Reviewing a minibinder against a LytR/AlgR family response regulator

The target is a LytR/AlgR family response regulator transcription factor from Eubacteriales, possibly only one domain of it. Proteins of this family typically control genes by binding DNA. The binder is a 91-residue helical minibinder. The structures and binding outcomes here were all computed, not measured, and whether any design really binds is unknown.

Target sequence: MHQTTTLHESGFDGEKKDDRKILKQYLEKIMGYMEENKCSRKRFLVLPYRKNEFVLDEEEIEYIERDKRITKIHTLNGIVLTTMKMSEVEAYLDKERFVMCHNSFIVNLEKIRIFGRAEITLRSGDKVPISRSHWKQTRDTFERWTEENMKKGGV

Starting binder sequence: NDAEEALRVIDQTLELAKKVPPSYRVLLERYGKMLRKAIRDLVEEIREAERAGDKKRKREVEQELKELLQVLKRARQVVKDYAESEAKLNQ

Predicted complex (target, then binder):
Amino acid sequence: MHQTTTLHESGFDGEKKDDRKILKQYLEKIMGYMEENKCSRKRFLVLPYRKNEFVLDEEEIEYIERDKRITKIHTLNGIVLTTMKMSEVEAYLDKERFVMCHNSFIVNLEKIRIFGRAEITLRSGDKVPISRSHWKQTRDTFERWTEENMKKGGV
Amino acid sequence: NDAEEALRVIDQTLELAKKVPPSYRVLLERYGKMLRKAIRDLVEEIREAERAGDKKRKREVEQELKELLQVLKRARQVVKDYAESEAKLNQ
């Protein structure tokens, strides 16, 4: 059974006592996730979402795509939608496991099947572009990741 | 006092959070900012109740601050335990 839990949104409307109760509830929820997942190699992306947070297993995330005003998180189990900007989502991601290869795409390095000159093919067969301006960073990050993960036993 | 201790516990928790994954750390930092404000608001409510001579209200707010402090101490321990488990996995 996959661990997917909706957390309460961290927004506050100025009612001090109600805000404090909601804030304690949010803190208790994140503590619960941390206690449940300590001693695990599994990593979770936990993002704020209005009155909740949503939790995604990072291993299930293949790539993240910006389509106009919507950010699509492509997972093995479907697409999760958010209005967060790519830069905001990126701040929550492990930079050792994810790289922005294009202004509109972030890829999970573990999910790359083919690293091409102009595009990345993911293990699903999906293809995402590598922009010219992101090429050096993307290649350097991928090379560092493969060096660390293939020589040291990997994730 | 309880307010000063609560602020110290938040600082300690955020220092420990540097050793946990970014998604937990960023959320803890966000909540930490809101919690510091909440503590300052509680202190002001205690002062207001004291100025009004409202002993029942003062005790109620002081109890709320104590309860918050206990939640914060539990959070510090949870983050510490997580950070220690991360260190073991990376050995």
């Amino acid at each position: 059974m996959h661990q997917t839990t909706t957390l309460h949104e961290s927004g506050f409307d100025g009612e001090k006592k109600d805000d404090r109760k909601i804030l304690k509830q949010y803190l208790e929820k994140i503590m619960g996730y941390m206690e449940e997942n300590k001693c695990s190699r599994k990593r979770f992306l936990v993002l704020p979402y209005r009155k909740n947070e949503f939790v995604l297993d990072e291993e299930e995330i293949e790539y993240i795509e910006r389509d106009k005003r919507i950010t699509k998180i492509h997972t093995l189990n479907g697409i999760v939608l958010t209005t967060m900007k790519m830069s905001e989502v990126e701040a929550y991601l492990d930079k050792e496991r994810f790289v922005m290869c294009h202004n509109s795409f972030i890829v999970n390095l573990e999910k790359i099947r083919i690293f091409g000159r102009a595009e990345i093919t993911l293990r699903s067969g999906d293809k995402v572009p590598i922009s010219r301006s992101h090429w050096k960073q993307t290649r350097d990050t991928f090379e560092r990741w493969t060096e660390e993960n293939m020589k040291k036993g990997g994730v | 006092n309880d307010a000063e201790e609560a602020l110290r516990v938040i600082d300690q928790t955020l220092e420990l959070a540097k050793k946990v994954p970014p998604s937990y750390r960023v959320l803890l930092e966000r909540y930490g900012k809101m919690l510091r404000k909440a503590i300052r608001d509680l202190v002001e409510e205690i002062r207001e109740a004291e100025r009004a001579g409202d002993k029942k209200r003062k005790r109620e707010v002081e109890q709320e601050l104590k309860e918050l402090l206990q939640v914060l101490k539990r959070a510090r321990q949870v983050v510490k335990d997580y950070a220690e488990s991360e260190a073991k996995l990376n050995q």

The site joins three target surfaces: a long helix (Lys16 to Glu35) with both greasy and charged side chains, a basic loop (Lys38 to Arg43), and a strand (Phe44 to Pro48) beside Ala91, Tyr92 and Leu93. The binder covered them with helix 2 and helix 3. At the start of helix 2, binder Ser23 bonded to the strand edge, while Tyr24, Leu27 and Tyr31 filled the greasy middle. Along helix 3, Val71 to Tyr82 followed the target helix, and Ser85, Glu86 and Leu89 met the loop. Below, "the parent" means the best design so far, beginning with this one.

1. The first variant combined A38S, L42A and E64D with Y82W, a mutation on helix 3. It came out behind the parent in the prediction, so the parent stayed. Ser38 still touched target Arg20, and Asp64 kept its salt bridge there, but Ala42 lost most of its contact with Arg20. Trp82 held Met34 and Lys38 and added Asn37. Elsewhere, Glu86 lost its salt bridge with Arg43. The shortened side chain at 42 may have contributed, but the four mutations cannot be separated.

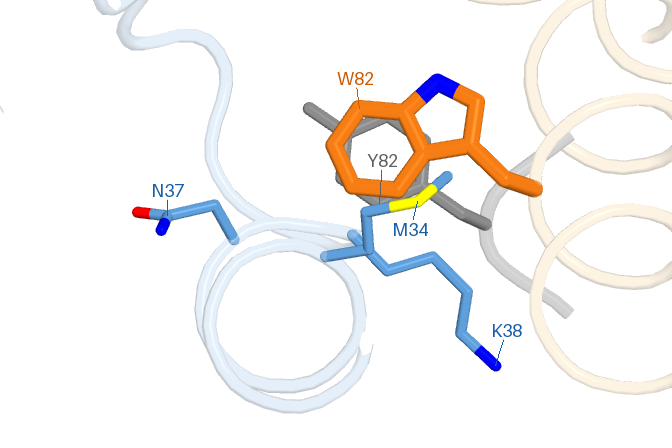
Close-up of Y82W beside target Met34, Asn37 and Lys38, with the old side chain gray, the new one orange and the target's residues blue. Only one of the repeated predictions is pictured each time, with dashes for its possible hydrogen bonds; the text follows the consensus of the predictions, so the two can differ.

2. The next variant carried P22N at the start of helix 2, M34Q further along it, and V71I on helix 3. It came out ahead in the prediction and became the parent. Pro22 had rested on target Tyr92 and Leu93; Asn22 kept both, reached Asp94, and added hydrogen bonds from its side chain to the backbone of Leu93 and from its own backbone to Asp94. Gln34 kept Leu23 but gave up Phe12, and Ile71 still covered Lys24. The new polar contacts at 22 are a plausible source of the gain, though the mutations were not tested apart.

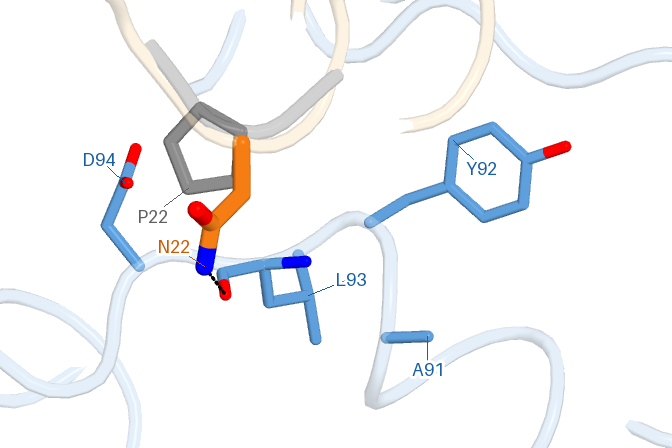
Close-up of P22N beside target Ala91, Tyr92, Leu93 and Asp94.

3. A single mutation, E86Q, changed the end of helix 3 facing the basic loop. The variant was expected to enhance affinity and replaced the parent. Glu86 had formed a salt bridge with target Arg43; Gln86 instead hydrogen-bonded to the backbone of Asn37, Lys38 and Ser40. Binder Asp81 lost its salt bridge with Lys38. A neutral amide probably suited this stretch of exposed backbone better than a charge did.

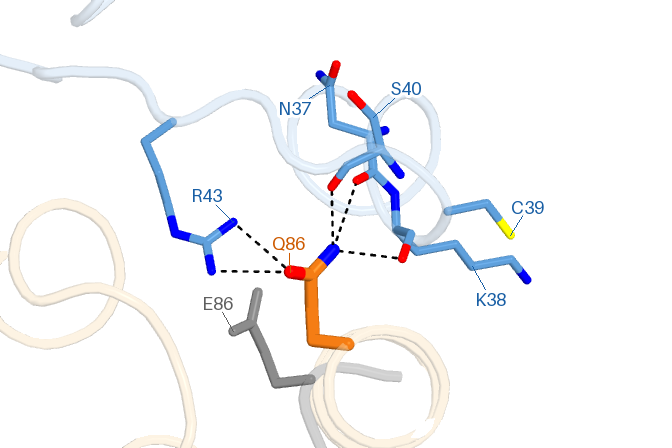
Close-up of E86Q beside target Asn37, Lys38, Cys39, Ser40 and Arg43.

4. Four mutations came together here: E45M on helix 2, and I71L, A75L and S85A on helix 3. The variant came out behind in the prediction, and the parent was kept. Met45 lost the salt bridge between Glu45 and target Arg20. Leu71 held Lys24 and added Leu27, whereas Leu75 kept Met31 but left Leu27. Ala85 still touched Lys38. Trading a charge for a greasy side chain beside Arg20 may have hurt, but no single mutation can be blamed.

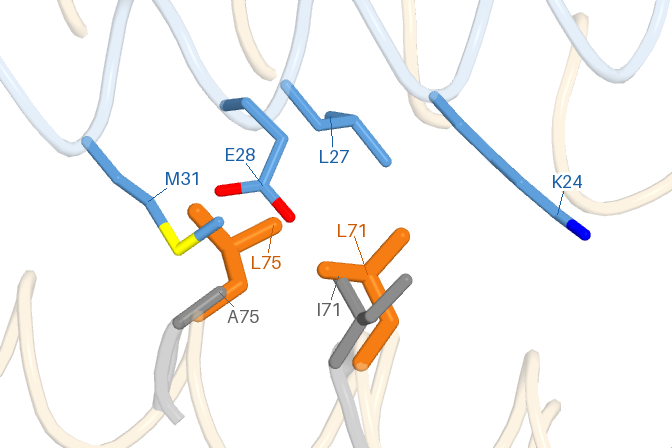
Close-up of I71L and A75L beside target Lys24, Leu27, Glu28 and Met31.

5. This variant combined P21V, Y31M, L68I and L89Y. It was expected to reduce affinity by a large margin, leaving the parent in place. Tyr31, in the middle of helix 2, had nestled among target Leu23, Tyr26 and Ile30 and hydrogen-bonded to Glu53. Met31 stayed in the greasy pocket without that bond. Tyr89 lost contact with Cys39 and the backbone hydrogen bond to Arg41, while Val21 and Ile68 kept their contacts. The missing polar bond at 31 is one likely factor among several.

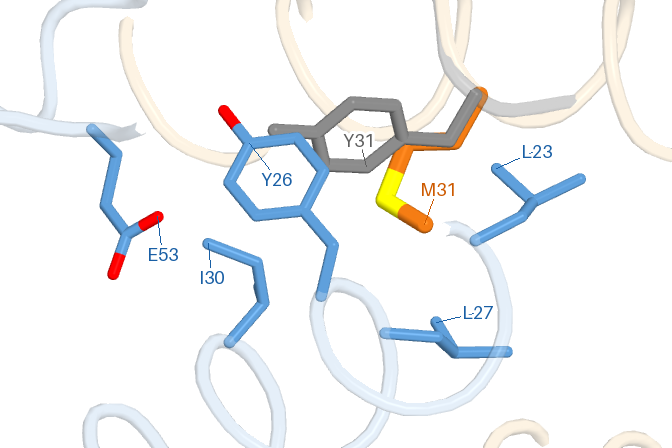
Close-up of Y31M beside target Leu23, Tyr26, Leu27, Ile30 and Glu53.

6. S23G stood alone, at the binder's closest approach to the target strand. The variant fell far behind in the prediction, and the parent held. Ser23 had hydrogen-bonded through its side chain to the backbone of target Phe44 and Val46, touched Leu45, and paired backbone to backbone with Tyr92. Gly23 retained only slight contact. With no side chain to offer, glycine could not replace the serine's bonds, which probably explains much of the loss.

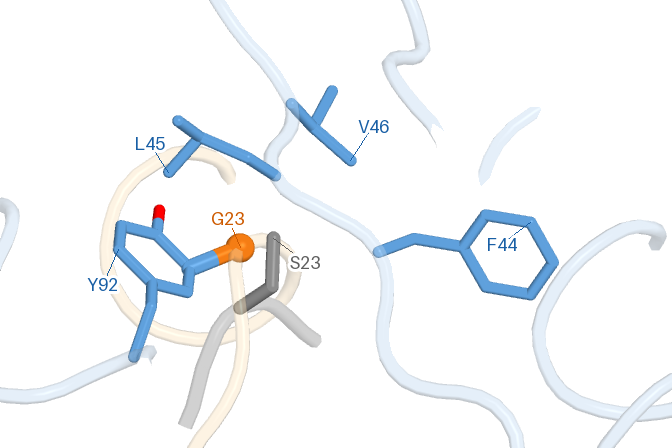
Close-up of S23G beside target Phe44, Leu45, Val46 and Tyr92.

7. V26R, L27W and Q34L on helix 2 were joined by D81E on helix 3. The variant came out far behind the parent, which remained. Trp27 kept target Ile30 and Val46 and met Glu53, but left Pro48 and Tyr92. Arg26 lay on Ala91 and Tyr92, Leu34 lost Phe12, and Glu81 formed a salt bridge with Lys38. Nearby Asn22 lost its contacts with Tyr92 and Asp94. The bulk of tryptophan may have disturbed this end of the helix, although the other mutations could share the blame.

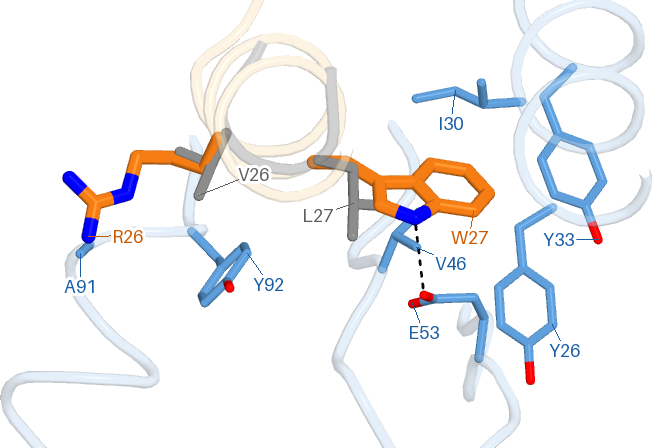
Close-up of V26R and L27W beside target Tyr26, Ile30, Tyr33, Val46, Glu53, Ala91 and Tyr92.

8. R25F was made by itself near the start of helix 2, at the edge of the interface. It came out behind in the prediction, so the parent did not change. Arg25 had only grazed target Ala91, and Phe25 had no lasting contact at all. Asn22 gained a hydrogen bond to the backbone of Ala91 but moved off Tyr92. A large greasy ring with no target partner probably offered little here.

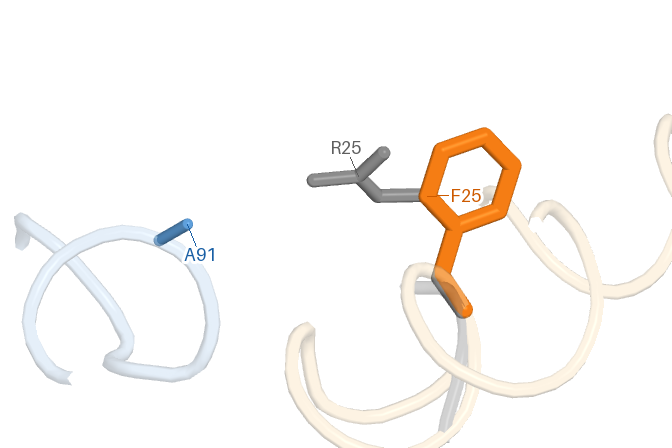
Close-up of R25F beside target Ala91.

9. Y82F removed a single hydroxyl from helix 3. The variant was predicted to bind less well than the parent, which was retained. Phe82 kept the tyrosine's contacts with target Met34, Asn37 and Lys38. The differences lay elsewhere: Val20 lost Met34, and Asn22 lost its packing against Leu93 and its backbone hydrogen bond to Asp94. The contacts at 82 do not explain the result.

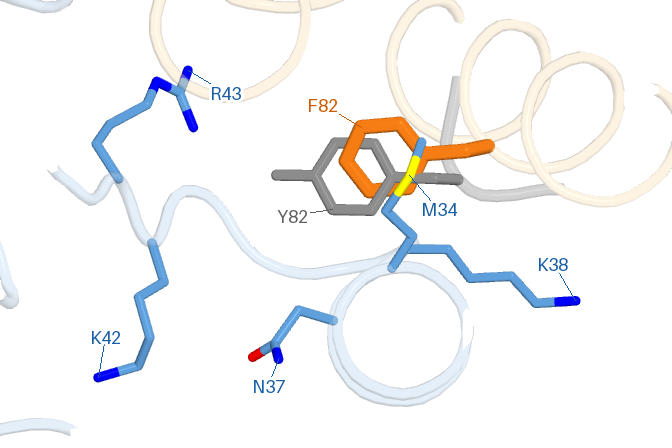
Close-up of Y82F beside target Met34, Asn37, Lys38, Lys42 and Arg43.

10. N22S and D41N on helix 2 were paired with A75G on helix 3. The parent stayed, as this variant came out far behind in the prediction. Asn22 had touched target Tyr92, Leu93 and Asp94 and made two kinds of hydrogen bond; Ser22 only brushed Tyr92 and Leu93. Gly75 lost Leu27 and most of its hold on Met31, while Asn41 gained a hydrogen bond to the backbone of Gly14. Serine's shorter reach is a reasonable partial explanation, with the loss at 75 confounding it.

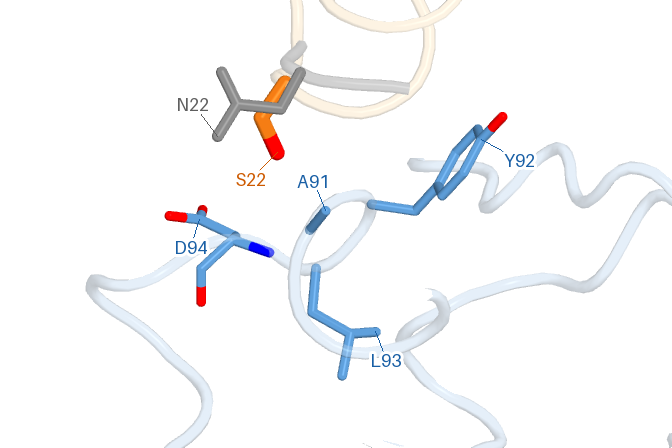
Close-up of N22S beside target Ala91, Tyr92, Leu93 and Asp94.

11. V20I, L35V and L68Y came next, spread over the loop, helix 2 and helix 3. The variant was expected to reduce affinity greatly, and the parent carried on. Tyr68 gained contacts with target Arg20 and Leu23, plus a hydrogen bond to the backbone of Arg20, and Val35 added Leu27. Yet Ile20 slipped mostly off Met34, and Asn22 lost Tyr92, Leu93 and its backbone bond to Asp94. Perhaps the larger Tyr68 shifted the binder, at the cost of those distant contacts.

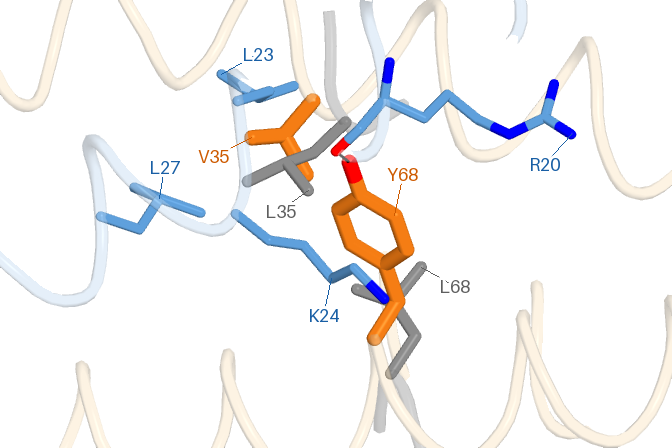
Close-up of L35V and L68Y beside target Arg20, Leu23, Lys24 and Leu27.

12. This variant held L42I, E64D, Y82L and L89P. It fell far behind the parent in the prediction and was not carried forward. Leu82 still touched target Met34, Asn37 and Lys38, and Ile42 stayed on Arg20. Asp64 kept Arg20 but lost its salt bridge with Lys24. Pro89 lost every contact Leu89 had made with Cys39, Ser40 and Arg41, including a backbone hydrogen bond. Proline lacks the backbone hydrogen needed to donate such a bond and tends to disrupt helices, a likely but unisolated contributor.

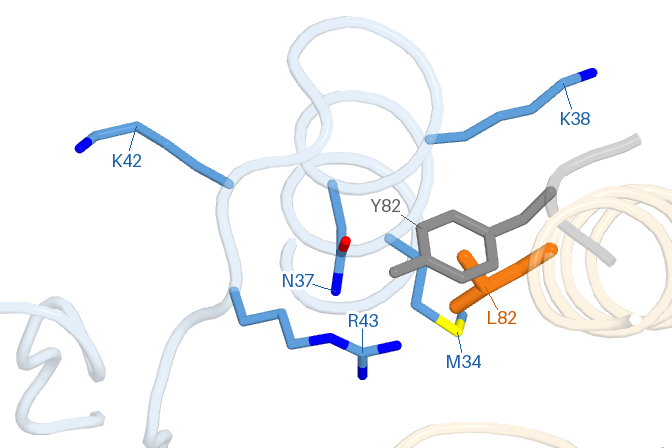
Close-up of Y82L beside target Met34, Asn37, Lys38, Lys42 and Arg43.

13. E45T changed one residue toward the far end of helix 2. The prediction placed it level with the parent, which was kept. Glu45 had formed a salt bridge with target Arg20; Thr45 gave that up and merely skimmed Asp13. Gln34 also lost Phe12. The salt bridge apparently contributed little to the predicted binding, perhaps because exposed charge pairs often gain little overall.

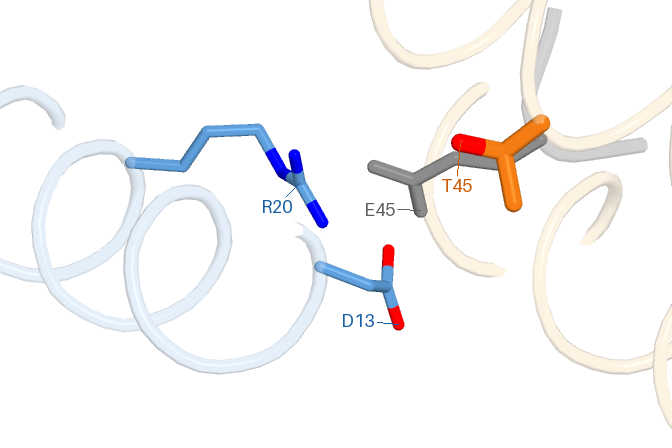
Close-up of E45T beside target Asp13 and Arg20.

14. R30K, A38S and L42I on helix 2 were combined with I71D on helix 3. The variant came out behind in the prediction, and the parent stood. Lys30 lost the slight touch Arg30 had on target Pro48 and Tyr92. Ser38 and Ile42 remained on Arg20, while Asp71 exchanged greasy contact with Lys24 for a salt bridge. Tyr31 lost its hydrogen bond to Glu53. The new charge pair evidently did not make up for the other changes, whose separate effects are unknown.

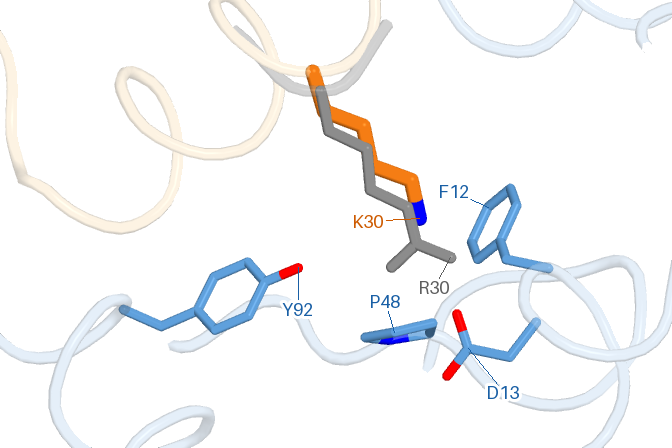
Close-up of R30K beside target Phe12, Asp13, Pro48 and Tyr92.

15. L42I, L68Q and Q86H were tested together. The variant was expected to reduce affinity, so the parent remained. His86 reproduced the glutamine's hydrogen bonds to the backbone of target Asn37, Lys38 and Ser40 and also lay against Lys38. Ile42 kept Arg20, but Gln68 lost Lys24, and Glu64 lost its salt bridge to the same lysine. Weaker coverage of Lys24 is a possible cause, with the three mutations unresolved.

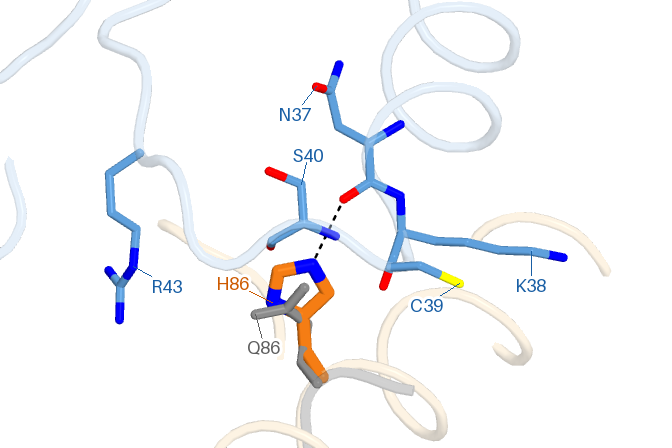
Close-up of Q86H beside target Asn37, Lys38, Cys39, Ser40 and Arg43.

16. S23G and L27A on helix 2 were combined with V61A and A75L on helix 3. The variant came out ahead in the prediction and became the parent. Gly23 kept backbone pairing with target Val46 and Tyr92. Ala27 retained only Val46, while neighboring Tyr24 gained Phe44, Leu28 gained Ile30, and Arg30 gained a hydrogen bond to Tyr92. Leu75 stayed on Met31, and residue 61 touched nothing before or after. The smaller side chains at 23 and 27 may have let helix 2 settle closer to the strand, but the gain belongs to the set.

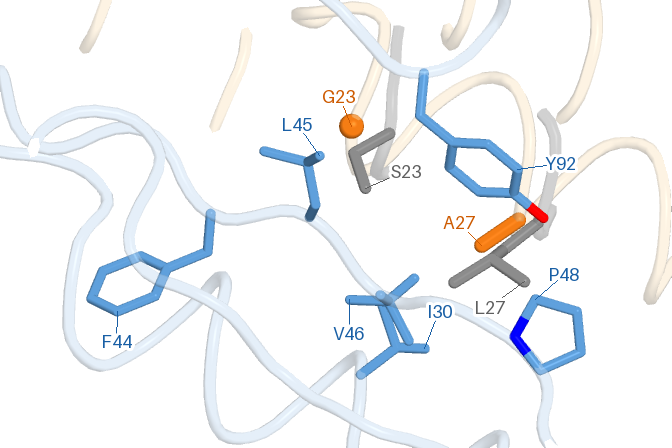
Close-up of S23G and L27A beside target Ile30, Phe44, Leu45, Val46, Pro48 and Tyr92.

That last parent was the best design overall, and was predicted to be far better than the starting one.

Final binder sequence: NDAEEALRVIDQTLELAKKVPNGYRVALERYGKQLRKAIRDLVEEIREAERAGDKKRKREAEQELKELLQILKRLRQVVKDYAESQAKLNQ

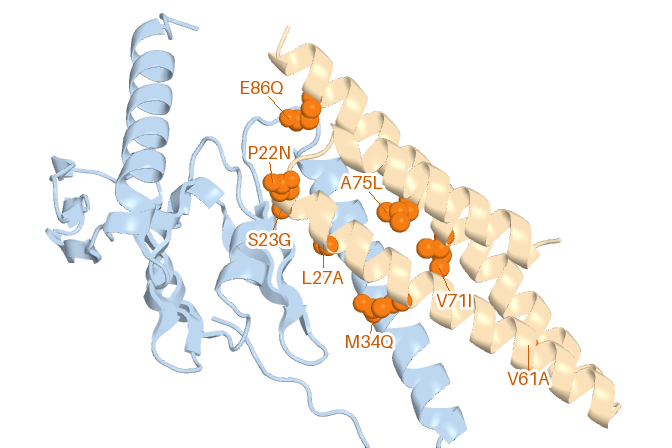
The whole final complex, with the target pale blue, the binder pale orange and the side chains that differ from the start shown as orange spheres.

For this target, the predictions favored a binder that meets the strand edge with hydrogen bonds and the target helix with greasy side chains. At position 22, asparagine was the polar side chain that reached Leu93, and serine came out behind in mixed company. Position 23 depended on its surroundings: glycine failed alone but succeeded alongside L27A, V61A and A75L, so it should not be copied by itself. Position 27 seemed to prefer a small side chain to tryptophan, though neither was isolated.

In the middle, Tyr31 combined greasy contact with a hydrogen bond to Glu53, and its one replacement, in a group, did badly. Greasy residues at 71 and 75 suited Lys24, Leu27 and Met31, but leucine at 75 appeared in both a losing and a winning set. Tyr82 is worth keeping, since even phenylalanine alone came out behind.

At the basic loop, neutral glutamine at 86 was favored over glutamate, and Leu89 was safer than tyrosine or proline, though those two were tested only in groups. The salt bridge from Glu45 to Arg20 looked dispensable. The main things to avoid are a greasy ring at 25, where the target offers no partner, and changes that loosen Asn22 or the strand pairing at 23.